# Reshaping a nanobody against a TetR/AcrR family regulator

The starting design was a nanobody (VHH) set against the helices and a connecting loop of its target, a TetR/AcrR family transcriptional regulator from Clostridiaceae. All structures and binding outcomes described here were computed, not measured in experiments.

Target sequence: MMTMNKRNLQKQRIMRFFIDAAKEIIKTEGIKNITARRVGETAGYSYATIYNYFKDMNTLLTYCAFDFLEDCYEHVITFKDDKWDCKEQLIIYNIEFFKYFAENPEIFKLVYLEDLGKIPEELSKRPSISRLILDNLNESSKKGYLQKNSIDLLLELMGASIHGKLLFYLNRPNENQDLDFVLQVIEKEIEFLLNNNEVKNYE

Starting nanobody: QVQLQESGGGLVQPGGSLRLSCAASGTIKSFYAMGWYRQAPGKERELVASILLRDTTNYAESVEGRFTISRDNVKNTLYLQMNSLKPEDTAMYYCRDQSTQSWGQGTQVTVSS

Modelled complex:
């Protein structure tokens, strides 16, 4: 007889198969081609079985979106290097975040453009790029380089800027939006924001 | 993928100069963050100089004013001009591209009388 913990582990494992199948379809075929039938075929299950584990396709896609966000976080955090100063590190994080979604336009659409509805509580507790950026800004302030009262606004401005750049880069391309140009703008904007919020030695 | 090849190391007297080069080849889209590291015997590898895509630079205190990092984006080559060399600068010098997390094989710099 299967225990409650064993039943829960089996459920989680089968849910993982559907999530991974859906993620593969999103990466290779795009979000508009995702259907319960395609996910079931890819996972090796009847597509009706999906609804034994997920309320609807939108719920499944929400799990996929948060998996992709965690994948992006795991990519970006590999660039953490305490030998680089905090400003350089922030520029690197923002550039790698941009590059991840710039190379994966269907993932960007799922994560930021689709109406996913309510977010399950367990997904909102996953590590995030926003926390990584916030931690870096707090460290810079603790070291005396950055004004503490600027941190919340800096976080919001960087987030708004990077997402807006991704939106235009992916959906409204022009000559001013090639990759190298956008990366230079990201660097310049972060330098501008941080330089104007430094603790100055005027004393 | 990306290959980095350093050159320009050697034996030099205190007060002398060397110029290191790091040629990048392979599949690349952008080298937006590059650095020179060094590792002396028995010590950890340290970042000596870094340069970003808009030529923003940073230097370790021990080399500031003596070393200059630069890059040629057309040739995909990173440089380190090392002046006023001291015995303490003796180390294996490594090029790193932060964007691909690639390392070169290193070039030895030895400063001794």
């Amino acid at each position: 007889m299967m225990t409650m913990n064993k039943r829960n582990l089996q459920k989680q494992r089968i849910m993982r198969f559907f999530i991974d199948a859906a993620k593969e379809i999103i990466k290779t075929e795009g979000i508009k081609n995702i259907t319960a039938r395609r996910v079931g075929e890819t996972a090796g299950y009847s597509y009706a079985t999906i609804y034994n584990y997920f309320k609807d396709m939108n719920t499944l896609l929400t799990y996929c979106a948060f998996d992709f966000l965690e994948d992006c976080y795991e990519h970006v955090i590999t660039f953490k290097d305490d030998k680089w100063d905090c400003k350089e590190q922030l520029i690197i994080y923002n550039i790698e975040f941009f590059k991840y979604f710039a190379e994966n336009p269907e993932i960007f659409k799922l994560v930021y453009l689709e109406d996913l509805g309510k977010i399950p509580e367990e997904l909102s507790k996953r590590p995030s790029i926003s926390r990584l950026i916030l931690d870096n800004l707090n460290e810079s302030s603790k070291k005396g380089y950055l004004q503490k009262n600027s941190i919340d606004l800096l976080l919001e401005l960087m987030g708004a800027s990077i997402h807006g750049k991704l939106l235009f880069y992916l959906n409204r391309p022009n000559e001013n939006q090639d990759l190298d140009f956008v990366l230079q703008v990201i660097e310049k904007e972060i330098e501008f924001l941080l330089n104007n919020n430094e603790v100055k030695n005027y004393e | 993928q990306v290959q980095l090849q350093e050159s320009g190391g050697g034996l030099v007297q205190p007060g002398g100069s060397l110029r290191l080069s790091c040629a990048a080849s392979g599949t690349i889209k952008s080298f937006y963050a590059m650095g020179w590291y060094r590792q002396a015997p028995g010590k950890e590898r340290e970042l000596v100089a870094s340069i970003l895509l808009r030529d923003t630079t940073n230097y370790a205190e021990s080399v500031e004013g003596r070393f200059t990092i630069s890059r040629d984006n057309v040739k995909n080559t990173l440089y380190l001009q090392m002046n006023s060399l001291k015995p303490e600068d003796t180390a294996m010098y490594y090029c790193r591209d932060q964007s691909t997390q690639s390392w070169g094989q290193g070039t030895q710099v030895t400063v001794s009388s």

Numbering runs sequentially along each chain and follows no antibody scheme.

In the binder's first recognition loop, CDR1, Y32 lay against target I92, I95 and L183 and hydrogen-bonded to E96. CDR2 ran along the target helix bearing Q184, E187, K188 and E191, while CDR3 reached target T78 and F79. Binder residues from all three loops and the framework gathered around target W84.

Each trial altered the best design so far, called the parent sequence, and was compared with it.

## Trial 1: G35R + N58T + Q101R

G35R + N58T + Q101R was predicted to diminish binding sharply and was discarded. In the parent, binder G35 grazed target W84, binder N58 hydrogen-bonded to target D85, and binder Q101 engaged target T78 and F79. The variant could not be placed reliably. Arginine may have been too large for a glycine site, but the three effects could not be separated.

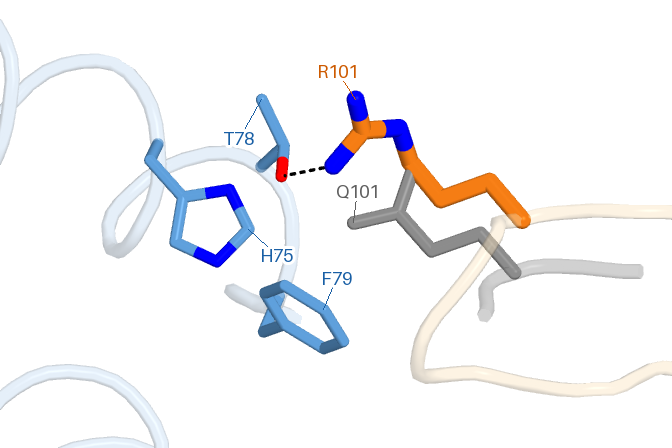
Binder Q101R near target H75, T78 and F79, with the old side chain gray, the new one orange and target residues blue. In every panel, a dashed line is a polar contact in that particular model; some don't hold up in repeat predictions, and the text doesn't count them.

## Trial 2: T56V + S99L

With T56V + S99L, predicted binding diminished greatly, so the parent sequence stood. Binder T56 had hydrogen-bonded to target E187 and E191, whereas binder S99 made only glancing contacts. Valine resembles threonine in shape but lacks its hydroxyl. Losing that donor was a plausible cost, although the variant's position was uncertain and S99L could have contributed.

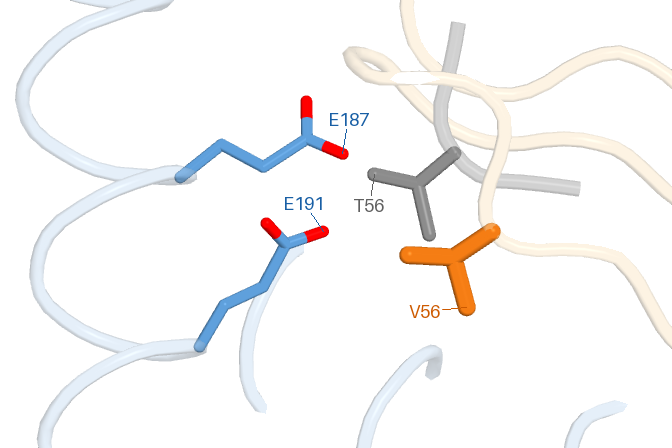
Binder T56V beside target E187 and E191.

## Trial 3: S30V

S30V was predicted to leave binding essentially unchanged and was not adopted. The binder's serine had hydrogen-bonded to target D180; valine instead rested against D180 and L183. The added packing apparently offset the lost polar contact.

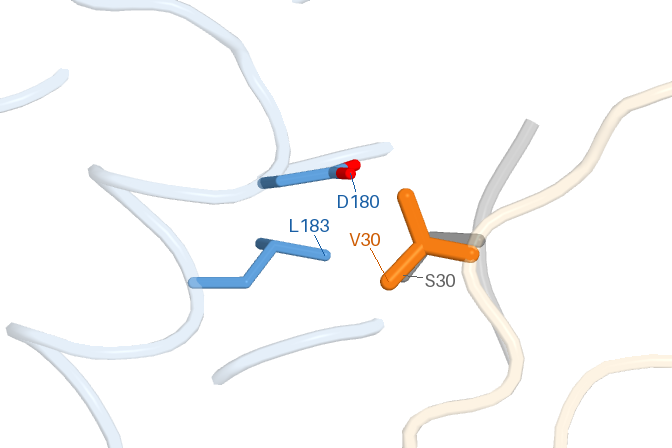
Binder S30V beside target D180 and L183.

## Trial 4: L52D + Q101P

The pair L52D + Q101P was predicted to diminish binding severely and was dropped. Binder L52 had nestled against target E88, I91 and E187, so aspartate would probably have brought a negative charge close to two glutamates. Proline also removed the binder glutamine that met target T78 and F79. No dependable model of the complex emerged, and either replacement could have been responsible.

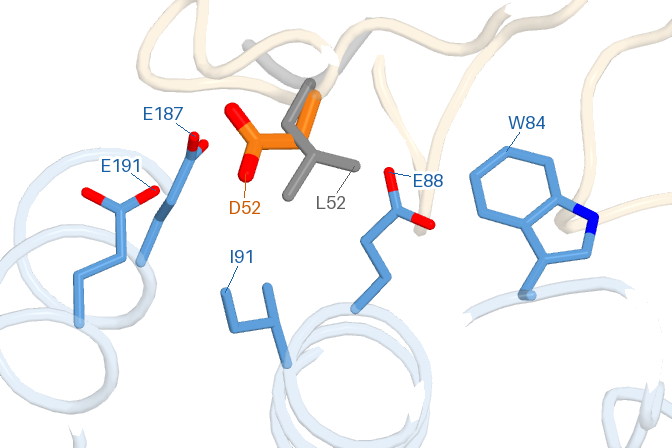
Binder L52D, overlaid on the parent's pose, among target W84, E88, I91, E187 and E191.

## Trial 5: A33S

A33S alone greatly diminished predicted binding, and alanine was retained. Binder A33 had touched target W84 and I92. A hydroxyl buried among nonpolar groups gives up water without gaining a partner, which may explain the loss, though the variant's placement was too uncertain to confirm this.

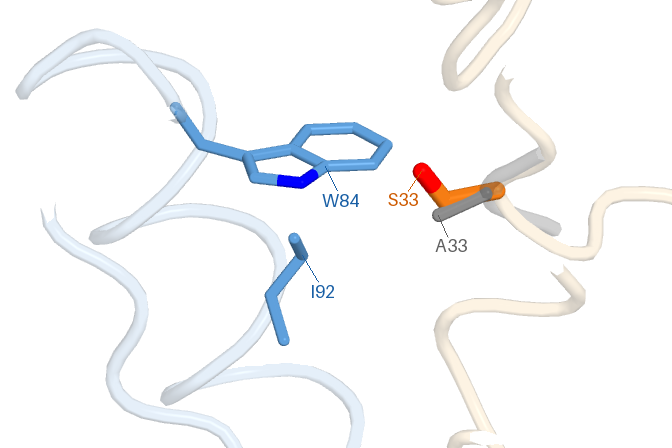
Binder A33S, overlaid on the parent's pose, beside target W84 and I92.

## Trial 6: S30L + R54P

S30L + R54P was predicted to diminish binding and was set aside. Binder S30 had hydrogen-bonded to target D180, while binder R54 lay along target Q184, E187 and K188, with a backbone hydrogen bond to E187. The new contacts could not be established. Because position 30 had tolerated valine, suspicion fell on proline, which restricts the backbone and lacks an amide hydrogen, but the larger leucine was not tested alone.

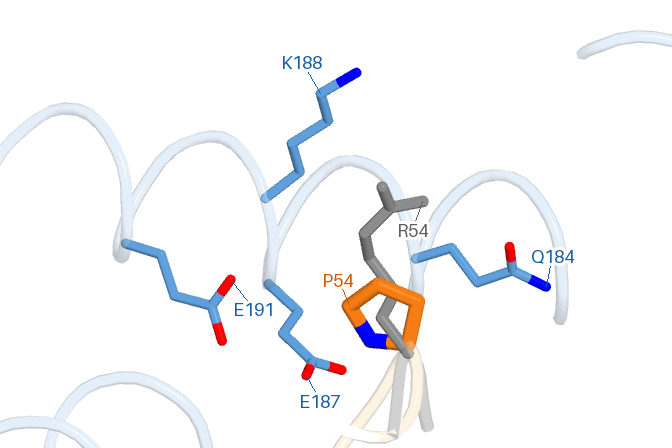
Binder R54P, overlaid on the parent's pose, near target Q184, E187, K188 and E191.

## Trial 7: Y32P

Predicted binding diminished steeply with Y32P, and the parent sequence was kept. The binder's tyrosine had covered target I92, I95 and L183 while hydrogen-bonding to E96. The variant found no convincing position, presumably because proline offered neither the broad ring nor the hydroxyl, and it may also have distorted CDR1.

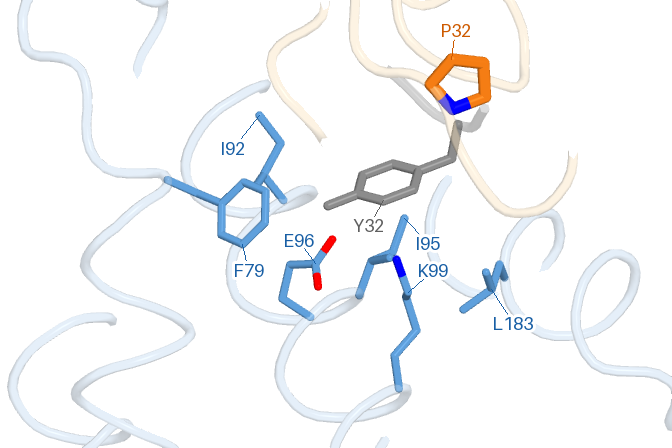
Binder Y32P near target I92, I95, E96 and L183.

## Trial 8: K29W + G35V + S99Y

Together, K29W + G35V + S99Y were predicted to diminish binding greatly, and none was kept. The original binder residues had only brushed the target: K29 at D180, G35 at W84, and S99 at F79, E96 and K99. Bulkier side chains might have crowded the interface or the nanobody itself, but with no trustworthy pose, the contacts did not explain the loss.

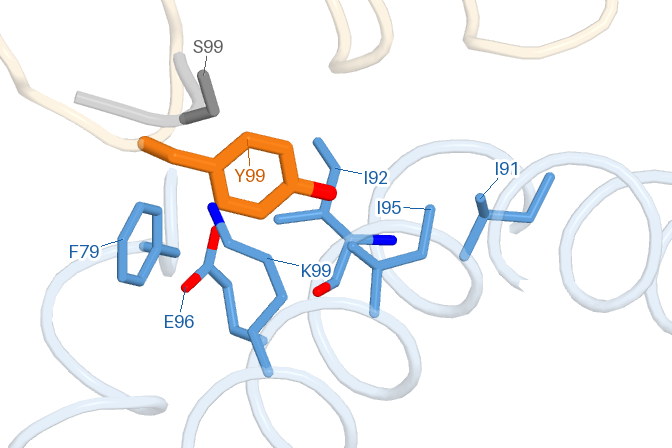
Binder S99Y, overlaid on the parent's pose, near target F79, I92, E96 and K99.

## Trial 9: Y32N

Y32N was predicted to diminish binding strongly and was rejected. Asparagine can form hydrogen bonds, but it was probably too short to reach target E96 and too polar to replace the ring against I92, I95 and L183. Although the complex was poorly defined, the result suggested that backbone strain was not needed to explain the earlier loss with proline.

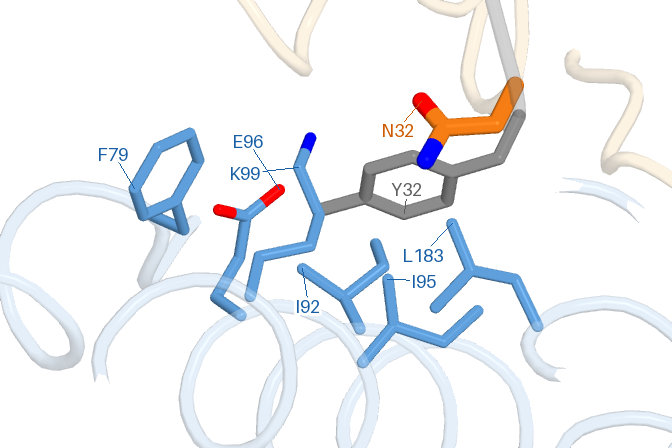
Binder Y32N near target I92, I95, E96 and L183.

## Trial 10: S30R + Y32F

S30R + Y32F greatly diminished predicted binding, leaving the parent sequence in place. Phenylalanine preserved the binder's aromatic ring but lacked the hydroxyl for target E96, and arginine replaced the small serine bonded to target D180. The variant had no reliable pose. The result was consistent with a role for the tyrosine hydroxyl but did not isolate it.

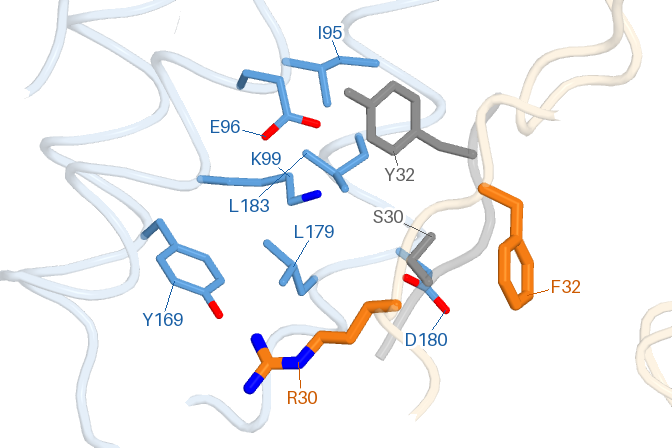
Binder Y32F and S30R near target I95, E96, D180 and L183.

## Trial 11: R54A

R54A was predicted to boost binding greatly, and the variant became the parent sequence. The binder's arginine had held its positive charge close to target K188. Alanine kept the packing against target Q184, E187 and K188 and the backbone hydrogen bond to E187, while neighboring binder L53 traded contact with target L183 for D180.

Relief of charge repulsion was the likely benefit. Proline had also removed the charge in trial 6, but it constrained the backbone and came with a second replacement.

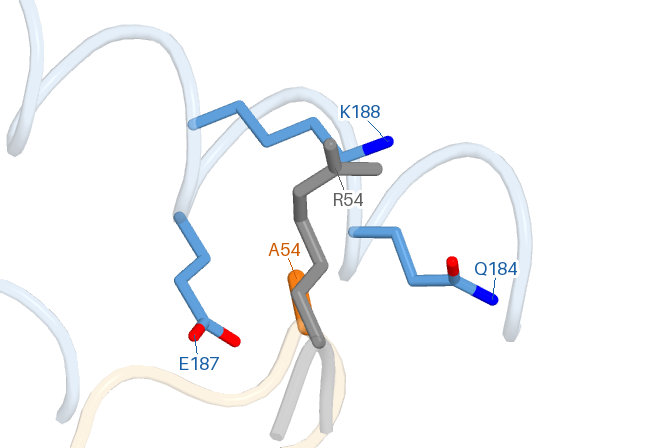
Binder R54A beside target Q184, E187 and K188.

## Trial 12: Y32K + S50A + L53F

Against the new parent, Y32K + S50A + L53F was predicted to diminish binding sharply and was discarded. Binder K32 lay against target D180, abandoning tyrosine's contacts with I92, I95 and E96. Binder A50 still touched target W84 but lost the hydrogen bond to E88. Binder F53 packed against target I95 and L183 in place of D180 and Q184, and binder A33 lost target W84 and I92. The new contacts apparently failed to repay these losses, though no single replacement could be blamed.

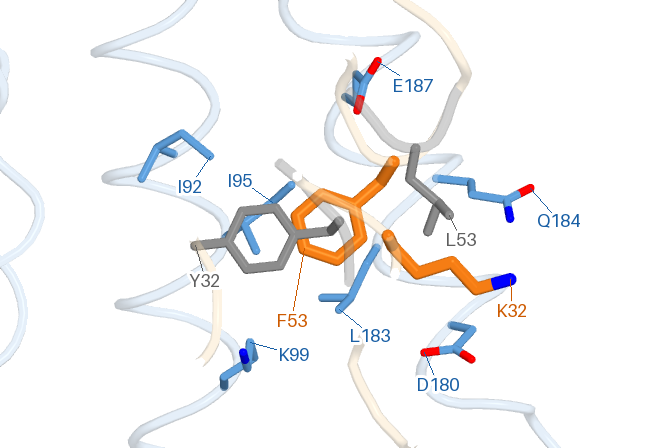
Binder L53F and Y32K near target I92, I95, D180, L183, Q184 and E187.

## Trial 13: D55S

D55S made little difference to predicted binding and was not carried forward. Binder D55 had scarcely touched target E187, and the serine variant made a backbone hydrogen bond to it. Such a bond does not require a particular side chain, and it brought no evident gain here.

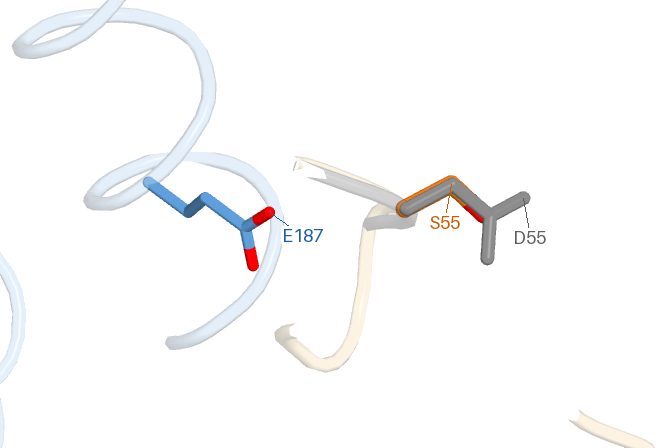
Binder D55S beside target E187.

## Trial 14: I28D + M34L + Q98K

I28D + M34L + Q98K was predicted to boost binding, and all three joined R54A in the parent sequence. Binder Q98 had rested on target W84 and hydrogen-bonded to the backbone of F79. Lysine packed against both and formed a salt bridge with target D81, its hydrocarbon stem and charged tip suiting this aromatic and acidic patch.

Before and after, binder position 28 had no persistent target contact and position 34 only grazed target W84. Q98K therefore offered the most visible explanation, but its share of the gain was not isolated.

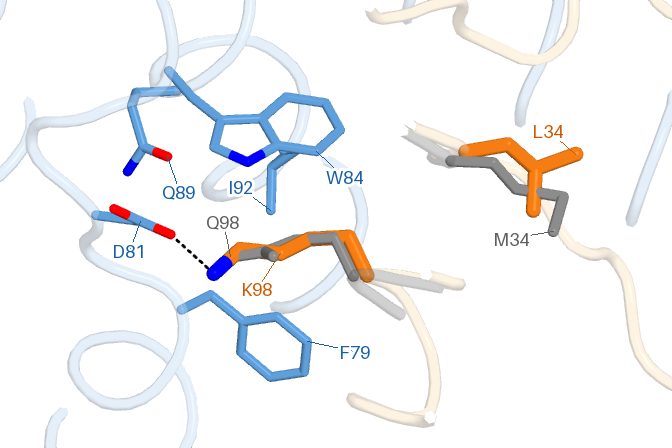
Binder Q98K and M34L near target F79, D81, W84, Q89 and I92.

## Trial 15: Y32F + A54R + N58V

With Y32F + A54R + N58V, binding was predicted to diminish severely, so the parent stood. The replacements removed the binder hydroxyl that met target E96, restored the arginine that had sat near target K188, and changed the residue touching target D85. The complex could not be modelled with confidence. Trial 11 made arginine a likely contributor, leaving the cost of Y32F unresolved.

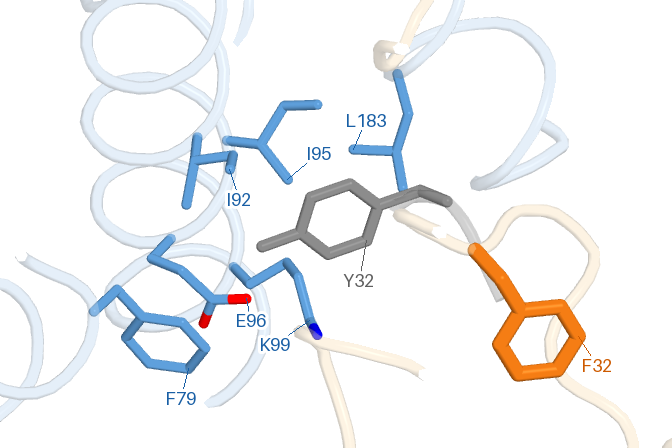
Binder Y32F, overlaid on the parent's pose, near target I92, I95, E96 and L183.

## Trial 16: Y32L + A54S

Y32L + A54S was predicted to diminish binding greatly and was dropped. Leucine was hydrophobic enough for target I92, I95 and L183, but had neither a flat ring nor a donor for E96. Serine added polarity where binder A54 had met target Q184, E187 and K188. Earlier trials pointed toward the missing tyrosine, although the new pose was uncertain and A54S was never tried alone.

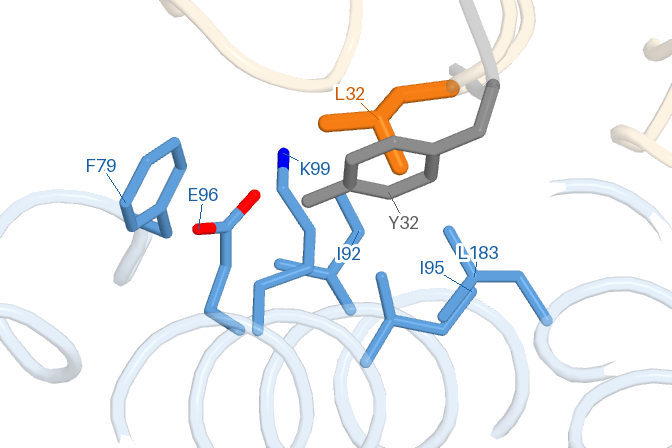
Binder Y32L near target I92, I95, E96 and L183.

## Trial 17: D55G + N58F

D55G + N58F boosted predicted binding, and both replacements were kept. In the parent, binder N58 had packed only against target D85, whereas phenylalanine spread across D85, K87 and E88, whose hydrocarbon portions can support a ring. Binder G55 retained the backbone hydrogen bond to target E187 that D55 had by then acquired, while removing a negative charge near that glutamate. Either change may have helped.

Elsewhere, binder T56 gained packing against target E191, and binder K98 gained a salt bridge with target E88. Binder A33 lost its packing against target W84 and I92, as did binder L47 against target K83.

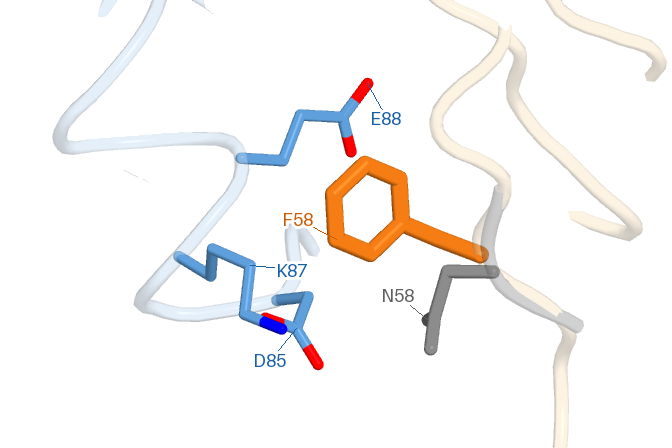
Binder N58F beside target D85, K87 and E88.

## The final design

The best design carried I28D + M34L + R54A + D55G + N58F + Q98K. It was predicted to bind far better than the starting nanobody, and its interface was modelled with confidence.

Final nanobody: QVQLQESGGGLVQPGGSLRLSCAASGTDKSFYALGWYRQAPGKERELVASILLAGTTFYAESVEGRFTISRDNVKNTLYLQMNSLKPEDTAMYYCRDKSTQSWGQGTQVTVSS

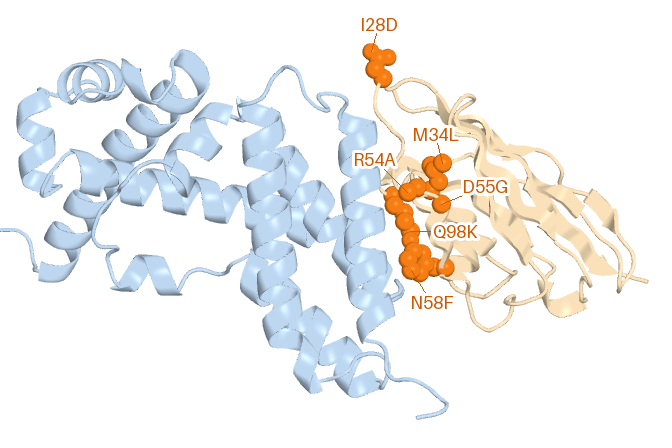
The final complex, with the target pale blue, the binder pale orange and side chains that differ from the start as orange spheres.

## What this target wants from a binder

The predictions favored tyrosine at binder position 32, with a ring for target I92, I95 and L183 and a hydroxyl for E96. Every variant that replaced it fared far worse.

In CDR2, they favored hydrophobic L52 against target I91, backbone hydrogen bonds from positions 53 to 56 to target E187, and a small, uncharged alanine at 54. The best design also kept hydroxyls at binder S50, for target E88, and T56, for target E187 and E191. An aromatic residue at binder position 58 and a lysine at 98, which met target W84 and E88, were each favored as part of a combination.

The predictions argued against arginine at binder position 54, beside target K188, and against serine at 33, at least in the starting pose. With less certainty, because these replacements came in groups, they also discouraged an acid at binder position 52, loss of the hydroxyl at 50 or 56, larger residues at 35, and proline at 54 or 101.